Biochemist: The target is a DUF2789 domain-containing protein from Pseudomonadota: METQFHTMENLFLQLGLKNDAYAIRRFIEIHRLQDDENIEDALFWSPNQAAFLRECLTADSDWAEVVDQLSAQLRV

The starting antibody Fv, with heavy (H:) and light (L:) chains each numbered sequentially, is: VH: QVQLVQSGAEVKKPGSSVKVSCKASGYTFSDYYIHWVRQAPGQGLEWMGEIFPKNGDTDYNQRFKGRVTITADESTSTAYMELSSLRSEDTAVYYCARGAMAVHYLFDIWGQGTLVTVSS VL: DIVMTQTPLSLSVTPGQPASISCRSSQSLVAVFGLTFLHWYLQKPGQSPQLLIYEVSDRASGVPDRFSGSGSGTDFTLKISRVEAEDVGVYYCMQGTRYPPTFGQGTKLEIK

The predicted pose of the binder on its target:
């Protein structure tokens, strides 16, 4: 499995976010998901970012794993 | 109601420094990156750097490394950009801009600009 | 750094005519899943830049639908279907896909 390509850093890059470790931690600290809120439905995404996340979750299990990790961290 | 208001025009001599302020209102200052972009007369736009006000994290365009310092004061909702060792080619209008929350390099709100003139 | 090249650098248009501005990047701006962070700003005379189009084709709030953006990869276009007097100014494309963000050199739109 090519786990080095499907990383949190690369997910942030694809989303147009600053993707160093410090910036990733910052994003997670600012943004929260409610227990019943899906990450792809969060209102802070642009429509294209939301569509990208939906595609990750439905069509690509390796990206889905990274997106699920992000979703879990946004709930803490 | 969201706005960024910058300090007034400055005239500086070569070798000195300038510090431009950018006061935010109408939103939660600490939750958004502030970027600085400059525009030399008759020229295009050049990104200088950024700050995240909540923790003071910065990043700078390597073209300005060592000469630019960006800071923020949450208590006054104000960001600052200081450019040192000024040269005549630093004559420009300096803008602050707010980055969109999820699209990092999308500048959705801009200050009015601050003209800095460097002349002997 | 990614170089953004705009053509033309200057455009003189009769009111009511269409206008088209090209922006070309030195590297592809397309990420793995096709997200492209190419934006257009308008700087009206004596004003700061304002966001016009984001992510290639999406209009910012309050931007009339006579403005449209398109393109992919390295080639991007801003179109104005009917130019109006308030459209005068300098148009900049900007890429925000790769560090550092970089702007095109600008296209000045004037009214004949």
């Amino acid at each position: 499995m090519e786990t080095q390509f499907h990383t949190m850093e690369n997910l942030f890059l694809q989303l147009g976010l600053k993707n160093d470790a410090y910036a990733i931690r910052r994003f997670i600290e600012i943004h929260r998901l409610q227990d019943d809120e899906n990450i792809e439905d969060a209102l802070f995404w642009s429509p294209n970012q939301a569509a990208f996340l939906r595609e990750c979750l439905t069509a690509d299990s390796d990206w889905a794993e990274v997106v699920d990790q992000l979703s879990a961290q946004l709930r803490v | 109601q969201v706005q960024l208001v910058q300090s007034g025009a400055e005239v500086k001599k070569p070798g000195s420094s300038v510090k431009v302020s950018c006061k935010a209102s109408g939103y939660t200052f600490s939750d958004y990156y502030i970027h600085w972009v400059r525009q030399a007369p008759g020229q295009g736009l050049e990104w200088m750097g950024e700050i995240f006000p909540k923790n003071g994290d910065t990043d700078y365009n390597q073209r300005f490394k060592g000469r630019v310092t960006i800071t923020a004061d949450e208590s006054t909702s104000t960001a600052y950009m200081e450019l040192s060792s000024l040269r005549s080619e630093d004559t420009a209008v300096y803008y602050c801009a707010r980055g969109a929350m999820a699209v990092h390099y999308l500048f959705d709100i801009w200050g009015q600009g601050t003209l800095v003139t460097v002349s002997s | 750094d990614i170089v953004m090249t705009q053509t033309p650098l200057s455009l003189s248009v009769t009111p009511g005519q269409p206008a088209s501005i090209s922006c070309r990047s030195s590297q592809s701006l397309v990420a793995v899943f096709g997200l492209t962070f190419l934006h257009w700003y308008l700087q009206k005379p004596g004003q700061s830049p304002q966001l016009l189009i984001y992510e290639v084709s999406d209009r910012a709030s309050g931007v009339p639908d006579r403005f449209s953006g398109s393109g992919s990869g390295t080639d991007f276009t801003l179109k104005i279907s009917r130019v109006e007097a308030e459209d005068v100014g300098v148009y900049y494309c900007m890429q925000g896909t790769r560090y550092p963000p970089t702007f095109g050199q600008g296209t000045k739109l004037e009214i004949k």

Structural biologist: All the structures and binding outcomes we discuss are computational predictions, not measurements.

Biochemist: What does H:N55D do in CDR-H2?

Structural biologist: Predicted affinity rises. H:Asn55 rests against the target's Arg26, and aspartate turns that contact into a salt bridge. The two side chains are nearly the same size, so the gain probably comes from placing a negative charge beside the arginine. This variant becomes the parent sequence.

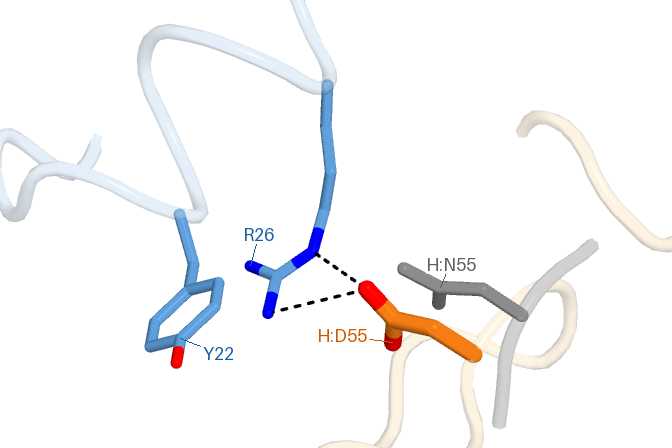
H:N55D beside target Tyr22 and Arg26, with the old side chain gray, the new one orange and target residues blue. Throughout, dashed lines are the polar contacts of just the one model drawn; the text follows the consensus of the predictions, so the two can differ.

Biochemist: And L:L35K, in CDR-L1?

Structural biologist: The modelled interface deteriorates sharply. L:Leu35 lies against target Asn48 and Phe52, whereas the lysine variant has no reliable bound arrangement. Burying a charge beside an aromatic ring may be too costly here.

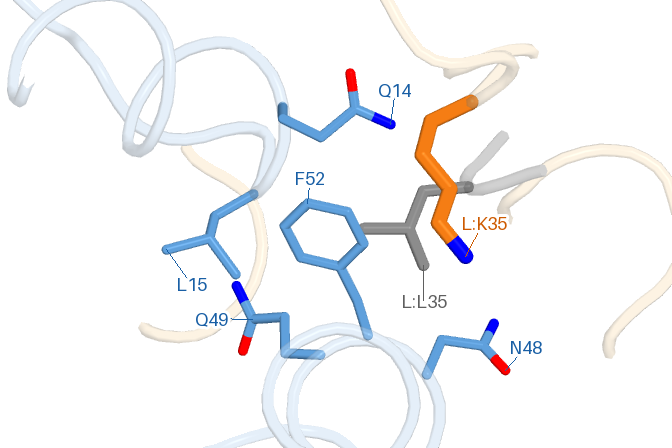
L:L35K with target Gln14, Leu15, Asn48, Gln49 and Phe52.

Biochemist: How does the framework swap L:Y54W fare?

Structural biologist: It is predicted to bind more weakly. L:Tyr54 only grazes target Ser46 and Pro47. Tryptophan sits firmly against both, and L:Phe33 gains contact with target Phe5 and a backbone hydrogen bond to Gln14. These added contacts don't explain the decline.

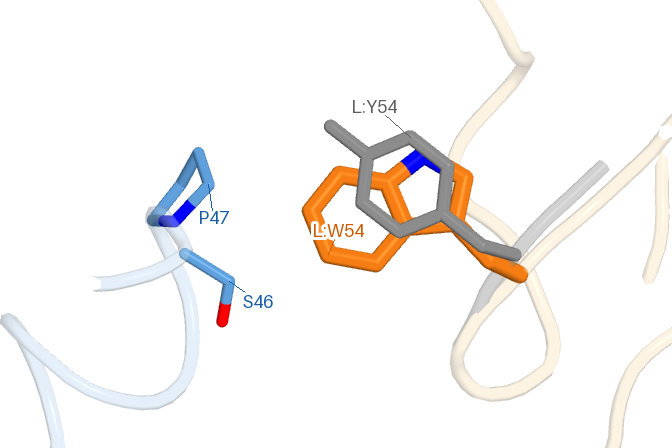
L:Y54W next to target Ser46 and Pro47.

Biochemist: What about H:E50Y, in CDR-H2?

Structural biologist: Predicted affinity falls steeply. H:Glu50 forms a salt bridge with target Lys18, and with tyrosine the antibody cannot be placed with confidence. Losing the charge, adding a bulky ring, or both could be responsible.

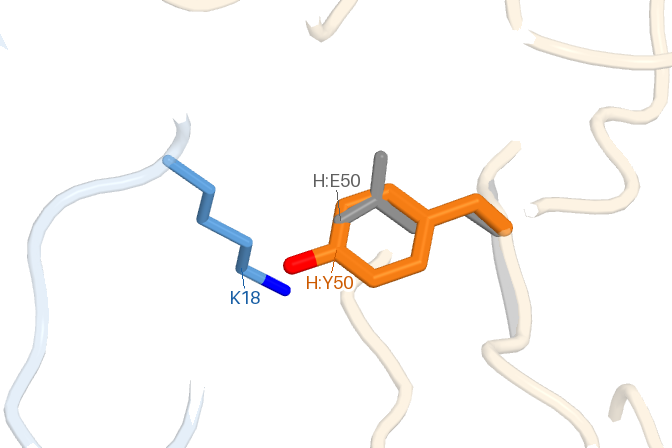
H:E50Y near target Lys18, with the variant overlaid on the parent sequence's pose.

Biochemist: What happens with H:K54Y in the same loop?

Structural biologist: Predicted affinity is essentially unchanged. H:Lys54 brushes target Ile30, and tyrosine just reaches Glu29 instead. Nearby, H:Asp55 gains packing and a hydrogen bond with target Tyr22, and H:Asp57 pairs with target Lys18, without net benefit. The position seems peripheral, and the parent sequence keeps lysine.

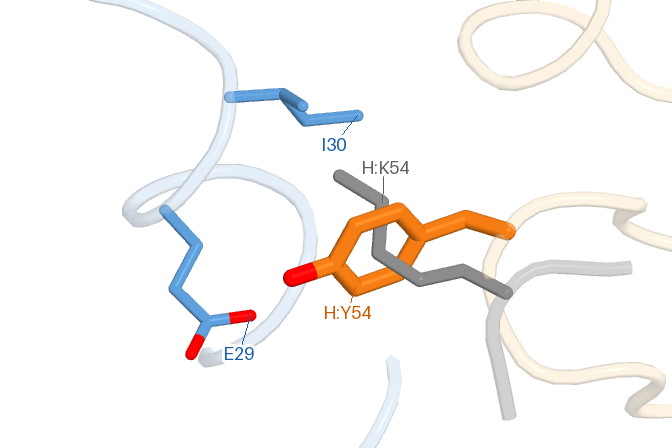
H:K54Y with target Glu29 and Ile30.

Biochemist: What is the effect of H:F52D?

Structural biologist: This swap is expected to reduce affinity. H:Phe52 leans on target Arg26. Aspartate keeps that contact, adds a salt bridge to it and hydrogen-bonds to target Tyr22, while H:Ser30 gains a backbone hydrogen bond to the arginine. However, Arg26 loses its hydrogen bond with H:Tyr33, its salt bridge with H:Asp55 and its packing with H:Asp57. The new acid appears to disturb an existing network while giving up the ring's broad surface.

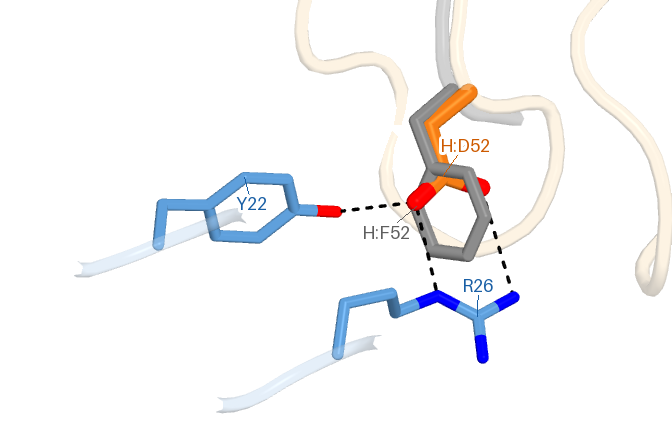
H:F52D alongside target Tyr22 and Arg26.

Biochemist: Back in CDR-L1, what does L:A31S give?

Structural biologist: Predicted affinity stays about level. L:Ala31 touches target Gln14, and serine hydrogen-bonds to it. That bond may only repay the cost of taking water away from the polar groups. The swap is not carried forward.

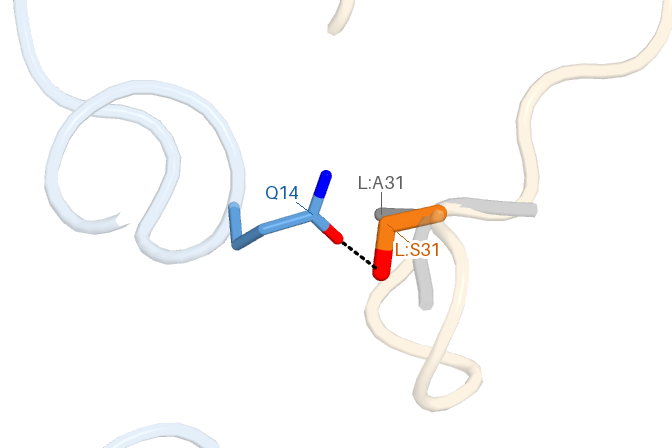
L:A31S beside target Gln14.

Biochemist: And L:E55H, in CDR-L2?

Structural biologist: Predicted affinity is far lower. L:Glu55 hydrogen-bonds to target Ser46 and Asn48, and no dependable complex emerges with histidine. A carboxylate can accept hydrogen bonds through both oxygens, an arrangement that the ring probably cannot reproduce.

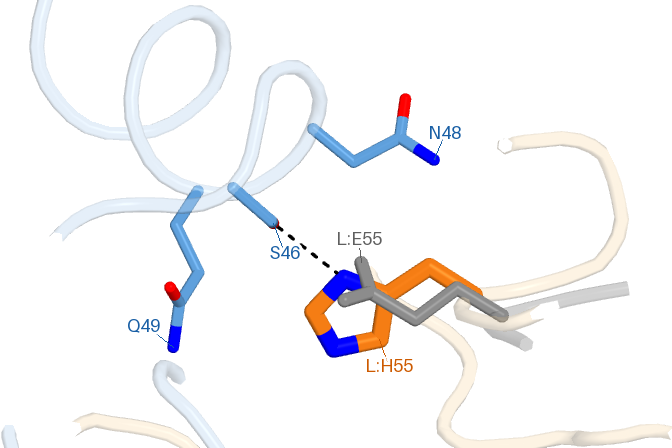
L:E55H with target Ser46, Asn48 and Gln49.

Biochemist: How does L:V32L compare?

Structural biologist: The modelled interface improves. In CDR-L1, L:Val32 contacts target Phe5 and Gln14, with a backbone hydrogen bond to the latter. Leucine retains these and also reaches target Asn10 and Leu13. Its neighbour L:Phe33 trades target Phe52 for Phe5 and gains a backbone hydrogen bond to Gln14, which L:Leu35 now touches too. The longer nonpolar side chain seems to cover this helical surface better. The swap joins H:N55D in the parent sequence.

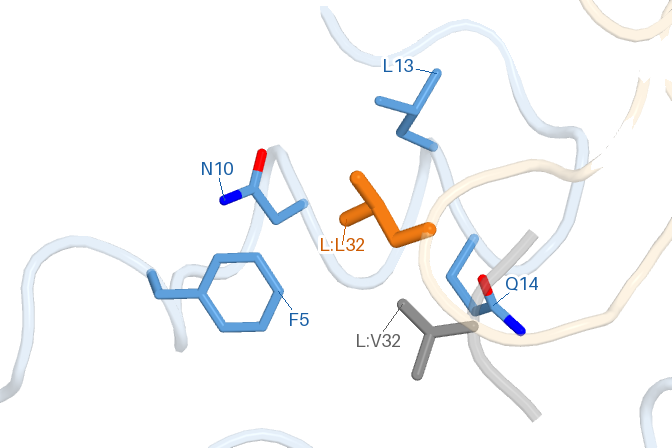
L:V32L among target Phe5, Asn10, Leu13 and Gln14.

Biochemist: What does H:F52Q do?

Structural biologist: The variant is predicted to bind much more weakly. In the current parent sequence, H:Phe52 lies across target Arg26 and Ile30; glutamine leaves the binding mode uncertain. Together with the aspartate result, this suggests that a polar side chain cannot replace the flat, nonpolar ring.

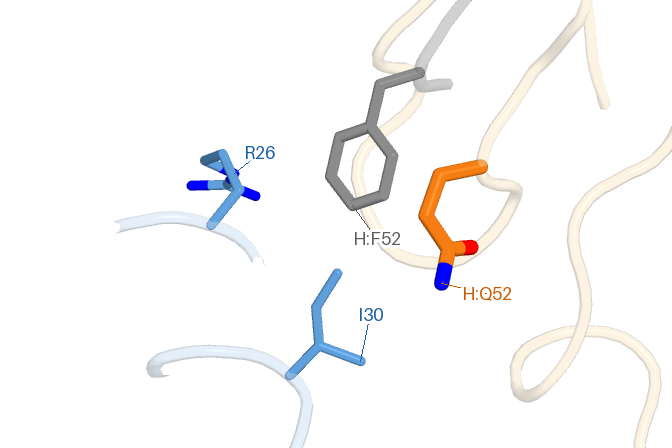
H:F52Q next to target Arg26 and Ile30.

Biochemist: What about L:F37S, in CDR-L1?

Structural biologist: Predicted affinity falls a long way. L:Phe37 covers target Leu15 and Gly16, and the serine variant finds no convincing placement. Glycine leaves its backbone open for a ring to lie against, and small, polar serine would probably leave a gap.

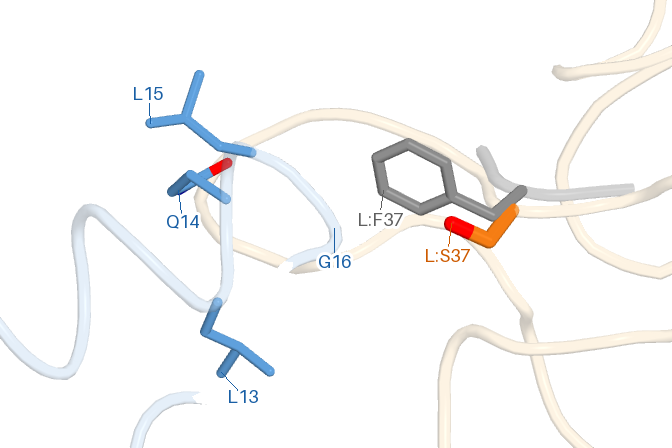
L:F37S with target Leu13, Gln14, Leu15 and Gly16.

Biochemist: And H:H104R, in CDR-H3?

Structural biologist: There is little change in predicted affinity. Both residues make a backbone-to-backbone hydrogen bond with target Gly16 and touch Lys18. Arginine loses histidine's contact with target Leu17 and brings a positive charge close to Lys18, whose salt bridge with H:Glu50 gives way to one with H:Asp57. Meanwhile, L:Leu35 shifts from target Gln14 to Gln49, and H:Asp31 leaves target Ile30. The preserved backbone bond may explain the tolerance. Histidine stays in the parent sequence.

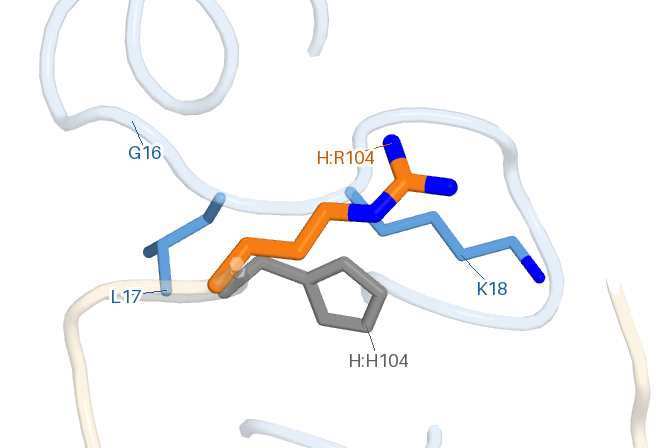
H:H104R beside target Gly16, Leu17 and Lys18.

Biochemist: What comes of L:A31I?

Structural biologist: It is expected to enhance affinity. Where alanine touches target Gln14, isoleucine meets Leu13. L:Leu35 gains a backbone-to-backbone hydrogen bond with target Gln14 and contact with Gln49. In exchange, L:Leu32 gives up target Leu13 and its backbone bond to Gln14, and L:Phe33 leaves target Trp63. Since serine makes little difference here, nonpolar reach and the accompanying loop adjustment are the likely benefits. The parent sequence takes up this swap.

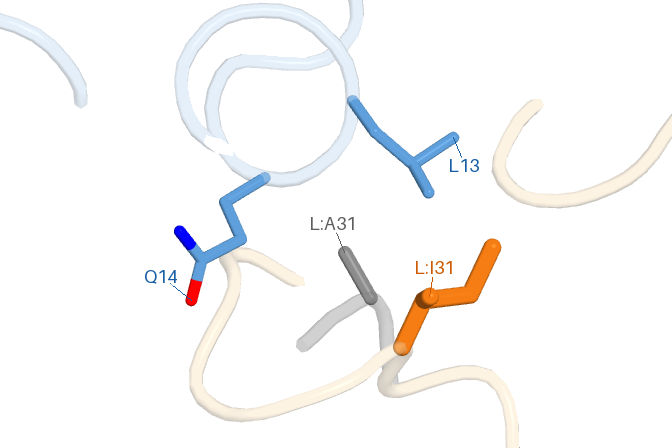
L:A31I with target Leu13 and Gln14.

Biochemist: How does L:F37W fare?

Structural biologist: The modelled interface deteriorates markedly. Tryptophan keeps phenylalanine's contacts with target Leu15 and Gly16 and adds Gln49. But L:Leu35 loses its backbone bond with target Gln14, and H:Phe52 comes away from target Ile30. The larger ring may push the partners out of register. Considering serine too, this site appears sensitive to size in both directions.

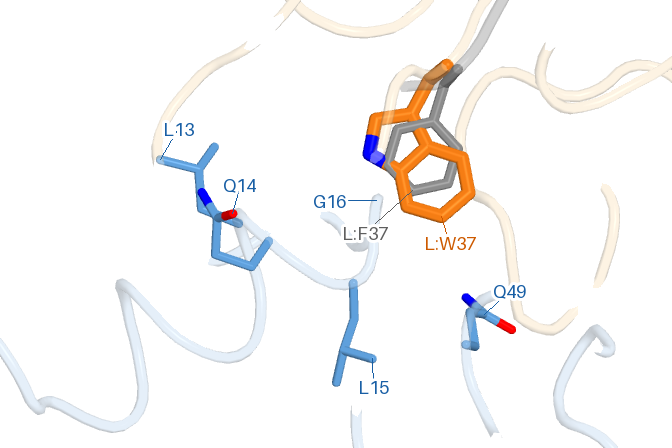
L:F37W among target Leu13, Gln14, Leu15, Gly16 and Gln49.

Biochemist: And L:L35W?

Structural biologist: Predicted affinity is much lower. Like leucine, tryptophan contacts target Asn48, Gln49 and Phe52, but it merely rests against Gln14 where leucine has a backbone hydrogen bond. L:Leu32 regains its own backbone bond to that glutamine and reaches target Trp63, L:Phe33 trades packing on target Phe5 for Gln14, and H:Phe52 loses target Ile30. The extra bulk plausibly forces a poorer overall fit.

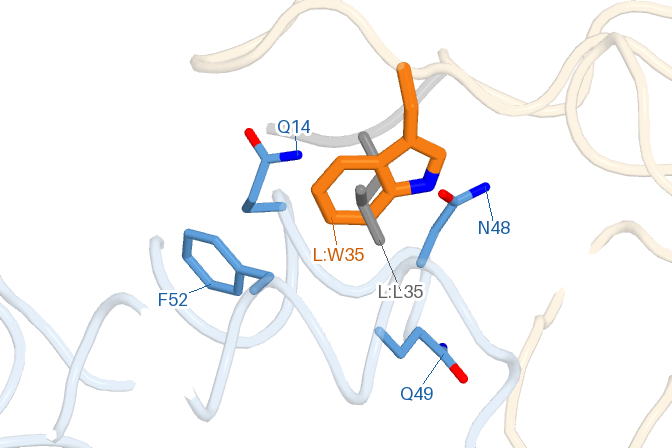
L:L35W with target Gln14, Asn48, Gln49 and Phe52.

Biochemist: What does L:Y54E do?

Structural biologist: Predicted affinity falls. Tyrosine's light touch on target Ser46 and Pro47 disappears, as glutamate makes no lasting target contact, and H:Phe52 again loses target Ile30. With tryptophan also unfavorable, tyrosine may help position this edge of the interface, though its sparse contacts leave the reason unclear.

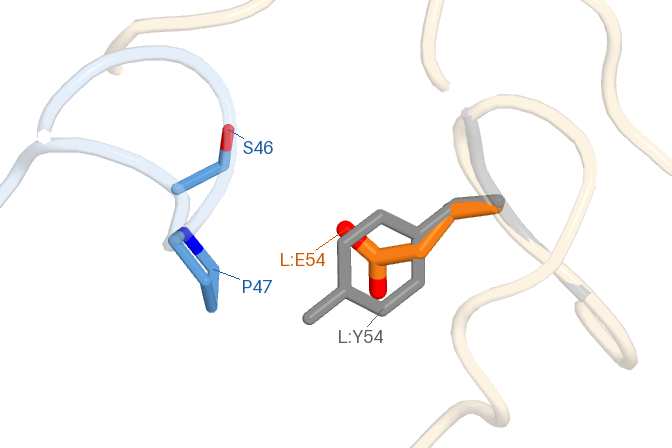
L:Y54E near target Ser46 and Pro47.

Biochemist: Which variant ranks highest overall?

Structural biologist: The one combining H:N55D, L:V32L and L:A31I, which is predicted to bind much more tightly than the starting antibody: VH: QVQLVQSGAEVKKPGSSVKVSCKASGYTFSDYYIHWVRQAPGQGLEWMGEIFPKDGDTDYNQRFKGRVTITADESTSTAYMELSSLRSEDTAVYYCARGAMAVHYLFDIWGQGTLVTVSS VL: DIVMTQTPLSLSVTPGQPASISCRSSQSLVILFGLTFLHWYLQKPGQSPQLLIYEVSDRASGVPDRFSGSGSGTDFTLKISRVEAEDVGVYYCMQGTRYPPTFGQGTKLEIK

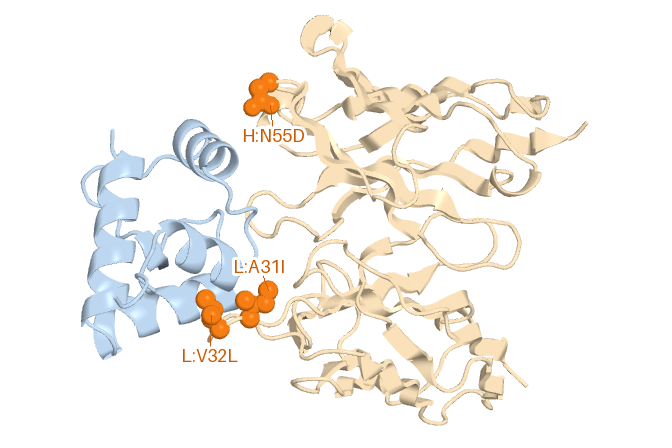
The whole final complex, with the target pale blue, the antibody pale orange and side chains that differ from the start as orange spheres.

Biochemist: So what does this target want from a binder?

Structural biologist: The predictions favor acids facing its basic residues: H:Asp55 and H:Asp57 at target Arg26, and H:Glu50 and H:Asp59 at target Lys18. Among those acids, they favor keeping the ring of H:Phe52 against target Arg26 and Ile30.

Around the target's helix at Leu13 to Leu15, they prefer nonpolar side chains of matched size: L:Ile31, L:Leu32 and L:Phe37, with L:Leu35 reaching across to target Phe52. L:Glu55 supplies hydrogen bonds to target Ser46 and Asn48, while H:Ala102 and H:His104 make backbone bonds to target Gln49 and Gly16, respectively.

They argue against polar replacements for H:Phe52, L:Leu35 or L:Phe37, against tryptophan at the latter two, and against giving up H:Glu50, L:Glu55 or L:Tyr54. Extra contacts alone are a poor guide, so judge each swap by what it also does to its neighbours' interactions.